# A minibinder against a Phenylobacterium helix-turn-helix regulator

This site poses a problem of mixed chemistry. A binder has to meet greasy side chains, a stretch of backbone available for hydrogen bonding, and loops bearing serine, asparagine and positive charges. Covering the first is of little use if it leaves the polar groups buried without partners.

The target was a helix-turn-helix transcriptional regulator from Phenylobacterium sp., possibly a single domain of it. The structures and outcomes described here were all computed, and none was measured.

Target sequence: MMDRQSFSALKQFEDLPASAYVKRPVVQALFGGISDEEVRRRTMDGRIPKPTKLGSRNNIWQVGQLREALARLQAGAA

Starting design, an 88-residue minibinder: GPEDEAPLPIPGNENGPPPTVEIDGHKISLTKSKKEIRKEIRETIKKIKNPKYPVINIILPKGSPGNEEIKKKVLKIIVDVLDELEEQ

The two are predicted to dock like this:
Amino acid sequence: MMDRQSFSALKQFEDLPASAYVKRPVVQALFGGISDEEVRRRTMDGRIPKPTKLGSRNNIWQVGQLREALARLQAGAA
Amino acid sequence: GPEDEAPLPIPGNENGPPPTVEIDGHKISLTKSKKEIRKEIRETIKKIKNPKYPVINIILPKGSPGNEEIKKKVLKIIVDVLDELEEQ
């Protein structure tokens, strides 16, 4: 379920440069309000790009890679 | 393999300002020492409106192979600071 801060971040996502990085709540909102476990599961099967490997609990994803993943999902749906 | 996507090449400013990281619009010069960069990142994260959801952008000269390594080092500093502040 999206909270108010995740919804606000999603509205700003379309204006972000492809080079920017965002944290998990934005990723969850982009993919329909999915759970932490669903993020992990979809990352393992390649539907969500792997986060940048930095050895931290704070995973980050690059906006351009997230956009590519969303585009692939939309293309597969067609 | 097709599962391993290299980080996307990020266009830089060939004739622009020095290497910079932006955190929610706050600019930090990367031409400083690692110690000073960490300090400025910490101060910046403490003052942004939504420190749990920073938007991070790193501006480096275009096309250099060293850019990915520099980017990872800067991102590592940021996530280490985030981890540190969450424990406080």

The binder met the target with a loop around Y53, its third strand at I56 and N57, and its second helix. Each mutant was made from the best design so far and compared with it. Mutated positions always belong to the binder.

## The third strand and its surroundings

I56→Q lowered predicted affinity sharply. In the strand, I56 had made a backbone-to-backbone hydrogen bond with target Y21, whereas the mutant could not be placed reliably on the target. Glutamine has the same backbone groups, so the branched, hydrophobic isoleucine probably served to hold the strand in shape.

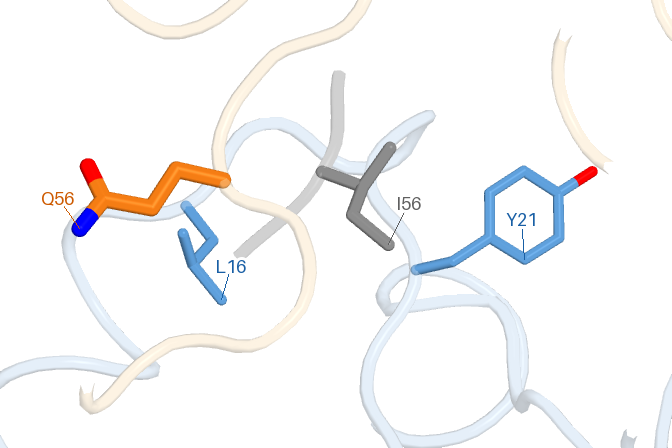
I56→Q near target L16 and Y21, with the old side chain gray, the new one orange and target residues blue. Each close-up shows one of several predicted models, with close polar atoms joined by dashes; the text counts only contacts that most of the models share.

With E86→G, late in the second helix, computed binding went down. The glutamate had formed a salt bridge with target K23 and a hydrogen bond with target N58. Glycine, with no side chain to offer either partner, made no lasting contact.

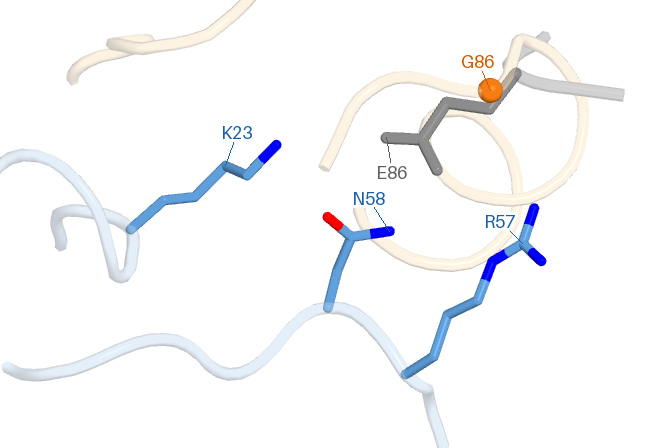
E86→G beside target K23, R57 and N58.

P61→Q improved the modelled interface and was carried forward. Neither residue at this loop position touched the target consistently, although binder V79 now also packed against target I60. Any benefit was presumably indirect, perhaps from a loop relieved of proline's constraint.

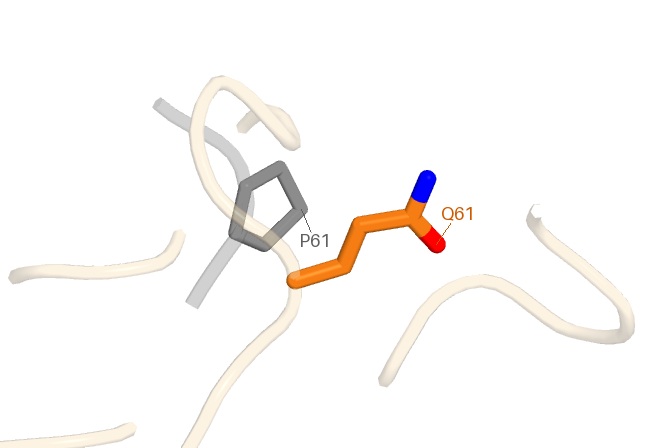
P61→Q, with no target residue close enough to be drawn.

K71→Q, in the second helix, left predicted affinity about level and was not kept. Lysine had rested against target Y21, and glutamine did the same while adding a hydrogen bond to it. Such a bond may merely replace one to water.

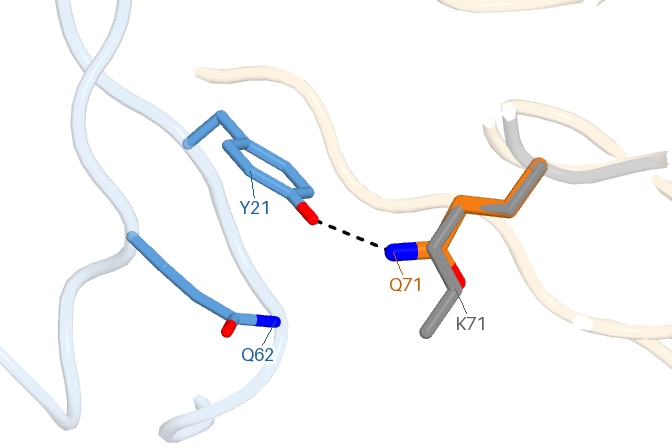
K71→Q with target Y21 and Q62.

N57→K scored far below the best design so far. From the strand, asparagine had hydrogen-bonded to target S19 and packed against A20, while lysine only leaned on target P17. A short amide seemed to suit this spot much better than a long, charged chain.

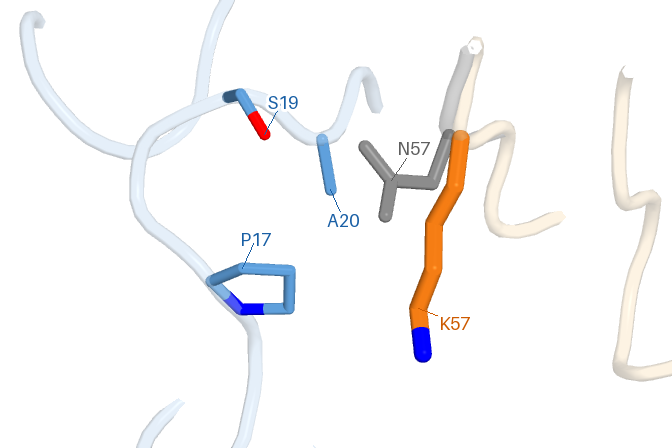
N57→K facing target P17, S19 and A20.

The loop mutation K52→I was predicted to diminish binding. Lysine had grazed target K23 and P25, and isoleucine just brushed target Q5 instead. Contacts this faint did not explain the loss.

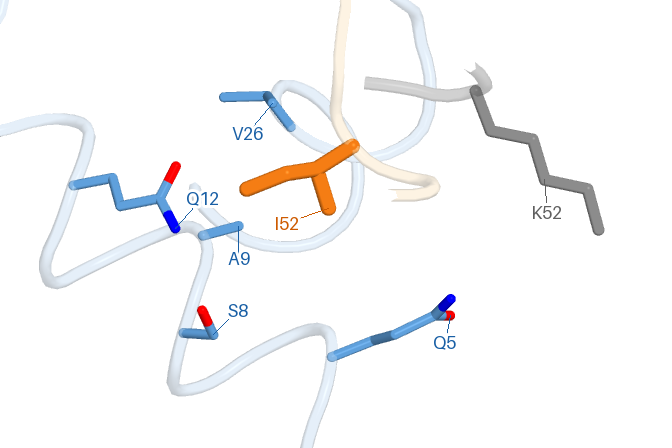
K52→I near target Q5, S8, A9, Q12 and V26, with the old binder laid onto the new pose.

## The face of the second helix

For V79→I, predicted affinity was lower. Valine had nestled against target L54, S56, N58 and I60, but isoleucine kept only N58 and picked up K23. Binder L82 shifted from target N58 to K23, and binder K76 lost its hydrogen bond to the backbone of target L54. Even an extra methylene apparently disturbed the seating of the helix.

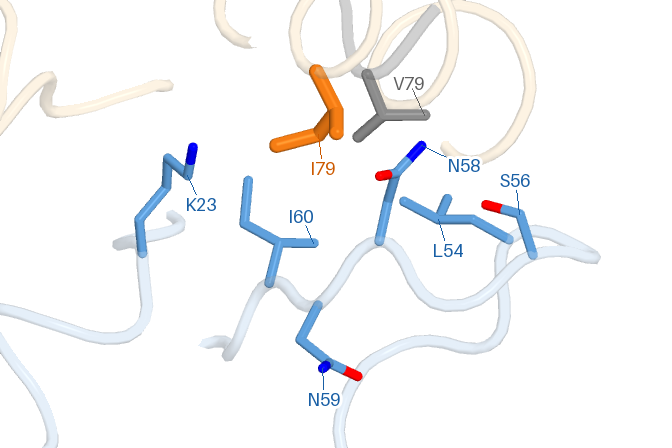
V79→I among target K23, L54, S56, N58, N59 and I60.

D83→W made the modelled interface deteriorate severely, leaving no trustworthy binding pose. Aspartate had hydrogen-bonded to target S56 and N58 and to the backbone of R57. A bulky indole cannot accept hydrogen bonds as a carboxylate does, and it probably crowded this polar turn too.

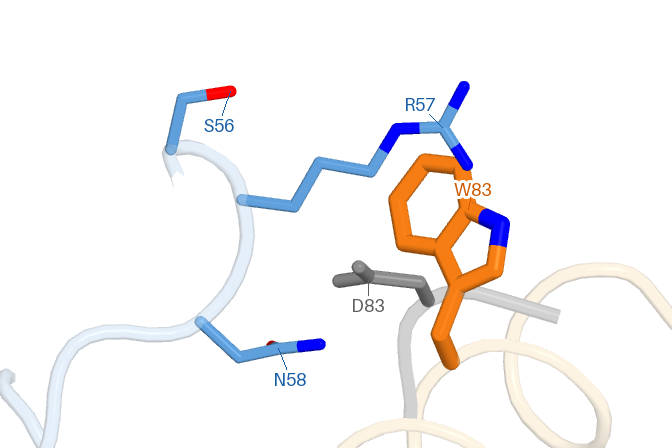
D83→W at target S56, R57 and N58.

Computed binding also fell with L82→S. Leucine had packed on target N58, whereas serine hydrogen-bonded to target K23. Binder D83 gained a salt bridge to that lysine, and binder K72 replaced K76 against target L54, but binder Y53 left target Q5. The new polar contacts seemingly could not make up for the lost packing.

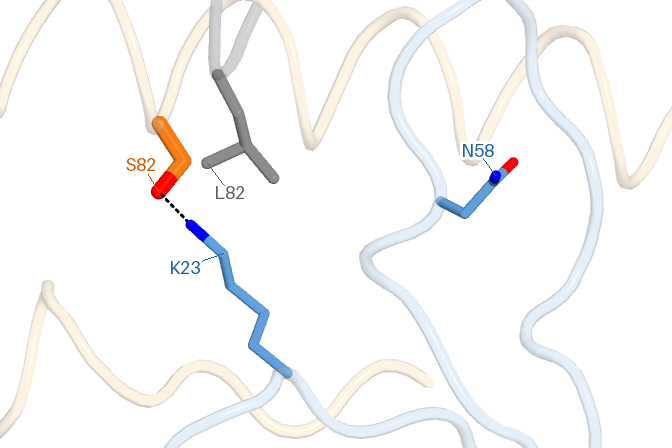
L82→S near target K23 and N58.

## The loop and the helix alongside it

P54→M was predicted to boost binding, and it joined Q61 in the best design so far. Both proline and methionine packed on target K23, but binder K52 now lay against target P25 and binder E86 formed a salt bridge with target R57. Flexible methionine may have fitted the lysine's aliphatic stem better, or let the loop settle.

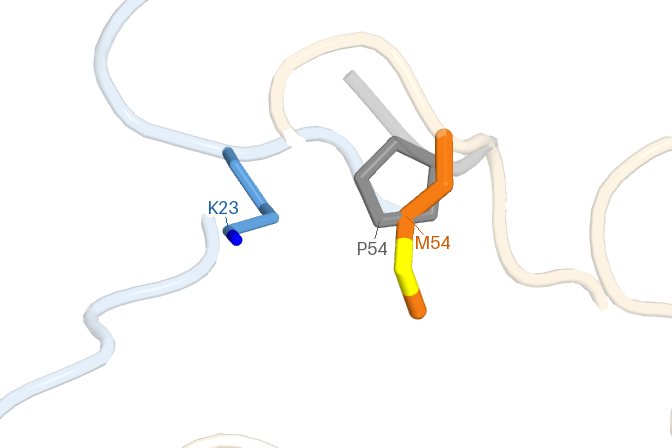
P54→M against target K23.

E86→N scored below this new design. Glutamate's salt bridge to target R57 and hydrogen bond to N58 gave way to simple packing on N58, which binder V79 no longer touched. Together with the glycine mutant, this suggested that the position needed glutamate's reach, its charge, or both.

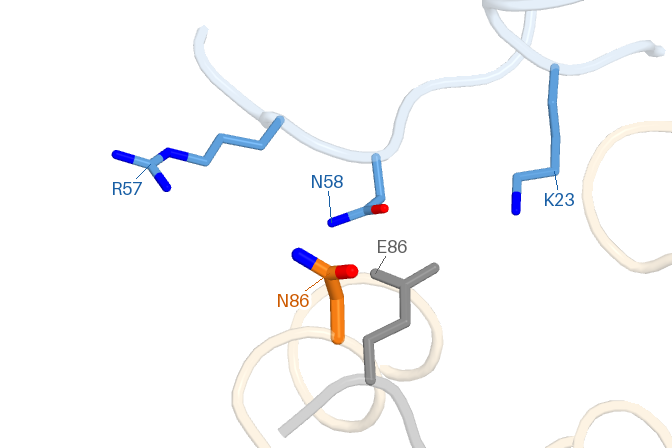
E86→N with target K23, R57 and N58.

V79→F lowered predicted affinity. The ring kept valine's contacts with target L54, N58 and I60 but not with S56, and binder K76 again lost its bond to the backbone of target L54. As with isoleucine, there seemed to be little room for added bulk.

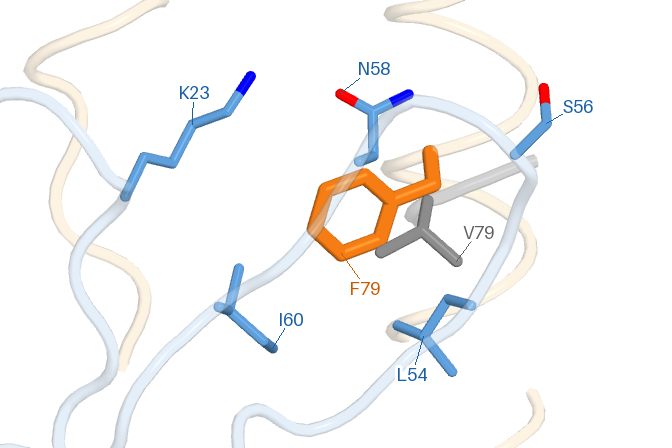
V79→F among target K23, L54, S56, N58 and I60.

E87→R, near the binder's C terminus, made no real difference to computed binding and was set aside. Glutamate had only skimmed target R57, and arginine found no regular partner, so the charge reversal probably lay mostly in solvent.

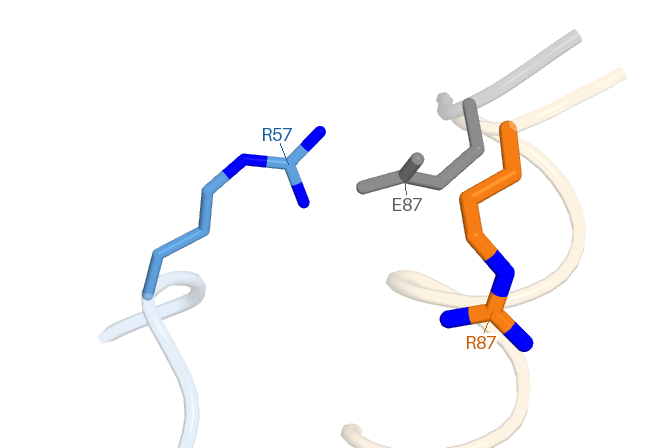
E87→R near target R57.

With Y53→Q, predicted affinity was much lower. Tyrosine had packed on target Q5, S6, A9 and P25 and hydrogen-bonded to S6, whereas glutamine scarcely reached P25. Its neighbours let go as well: binder N50 from target Q5, K52 from target P25, and M54 from target K23. The aromatic ring appeared to anchor the whole loop.

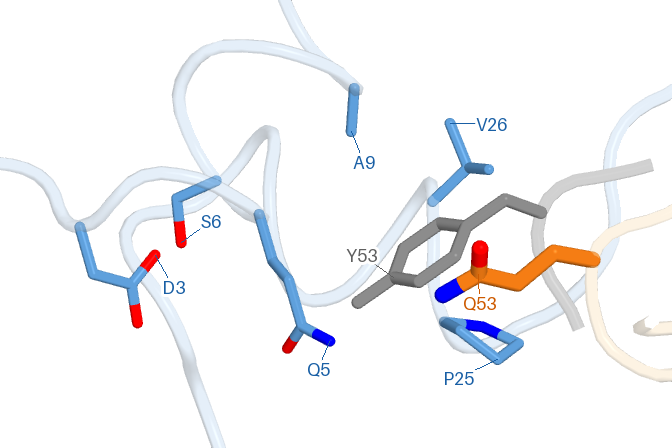
Y53→Q with target D3, Q5, S6, A9, P25 and V26.

P51→K scored level with the best design so far and was not retained. Proline had hardly touched target K23, while lysine hydrogen-bonded to it through its own backbone. Binder D83 gained bonds to the backbone of target R57 and N58, but binder L75 came off target L54, and these changes may have cancelled out.

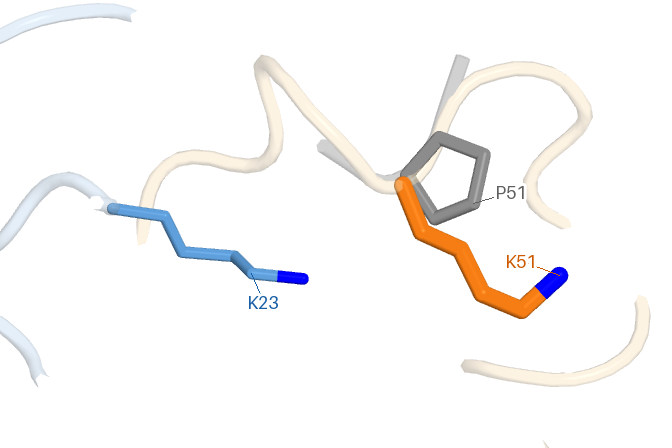
P51→K beside target K23.

## The strand and the C-terminal half of the helix

N57→L was predicted to diminish binding greatly. Leucine packed on target P17, S19 and A20, and binder E87 gained a salt bridge to target R57, but asparagine's hydrogen bond to S19 was gone. Lysine had lost the same bond, which suggested that it mattered more than added packing.

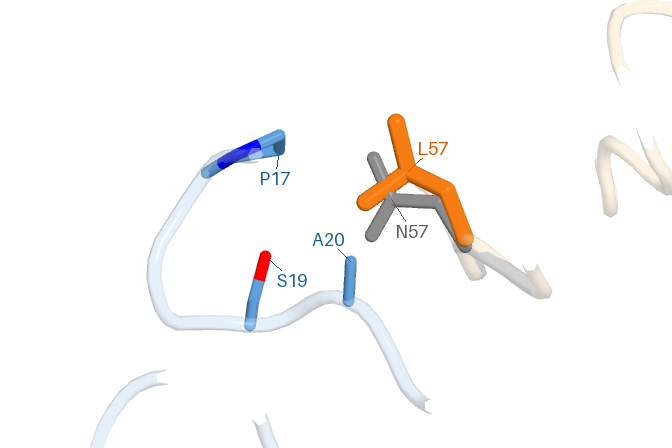
N57→L facing target P17, S19 and A20.

V79→G raised computed binding and was carried forward. Glycine gave up valine's packing and only brushed target L54 and G55, while binder K76 lost its hold on target L54 and binder L82 left target N58. In exchange, binder I78 packed on target L54, binder Y53 reached target V26, and the backbone of binder P51 bonded to target K23. Since both larger residues had scored below valine, removing the side chain probably let the helix settle into a better position, despite glycine's usual cost in a helix.

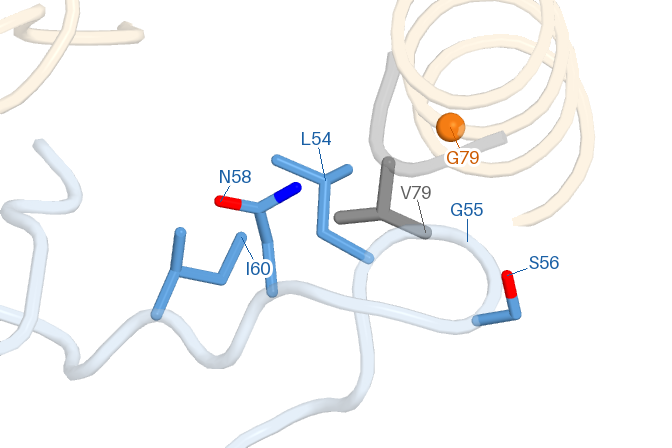
V79→G among target L54, G55, S56, N58 and I60.

After E87→D, predicted affinity was essentially unchanged, and the mutation was not kept. Where glutamate had grazed target R57, aspartate formed a salt bridge with it, as did binder E86. Such pairs at an interface's rim often gain little over being solvated.

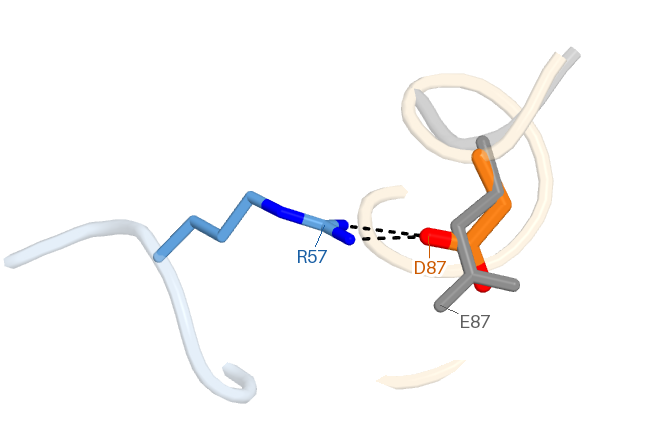
E87→D near target R57.

E87→K likewise left computed binding about where it was and was dropped. Lysine gave up the faint touch on target R57 and made no persistent contact, consistent with a position indifferent to charge.

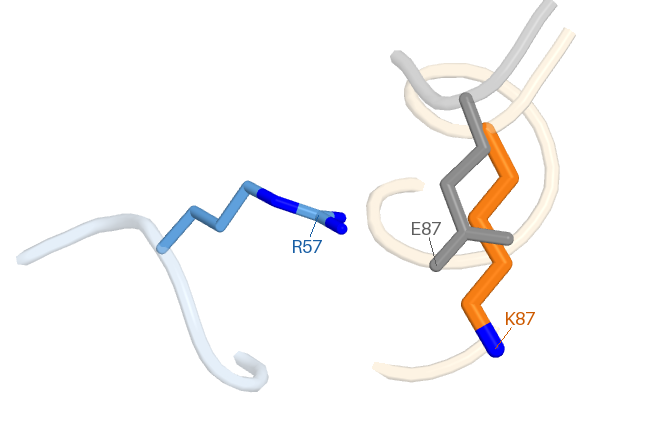
E87→K near target R57.

## What the target asks of a binder

The best design overall carried P54→M, P61→Q and V79→G. It scored far above the starting design, and its interface was predicted with confidence.

Final design: GPEDEAPLPIPGNENGPPPTVEIDGHKISLTKSKKEIRKEIRETIKKIKNPKYMVINIILQKGSPGNEEIKKKVLKIIGDVLDELEEQ

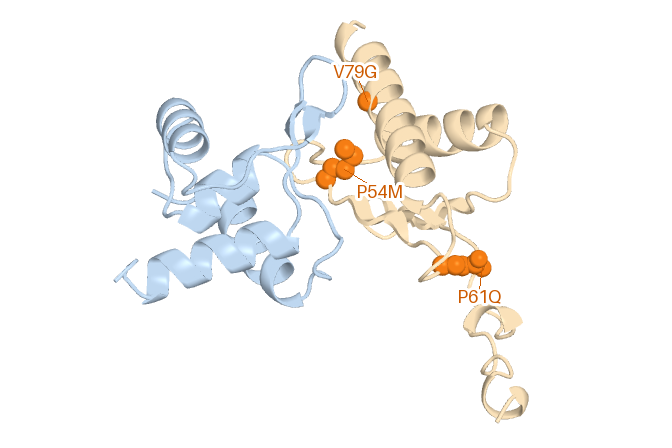
The final complex, with the target pale blue, the binder pale orange and side chains that differ from the start as orange spheres.

The predictions favored an aromatic anchor at binder position 53, lying across target Q5, S6, A9, P25 and V26, with methionine at 54 against target K23. In the strand, they favored a branched hydrophobe at 56, whose backbone paired with target Y21, and asparagine at 57 to bond with target S19.

Along the helix, the models preferred glycine at 79, with binder L75, I78 and L82 packing on target L54. Beyond that, they favored acidic side chains: D83, which finally bonded to target S56, and E86, which bonded to target N58. Away from the contact surface, glutamine was preferred to proline at 61, while binder positions 51, 71 and 87 tolerated the substitutions tried.

The predictions argued against added bulk at 79 or 83, small or polar replacements for Y53, I56 and L82, isoleucine at 52, and giving up the polar contacts of N57 or E86. Extra hydrogen bonds and salt bridges at the rim did not by themselves raise predicted affinity.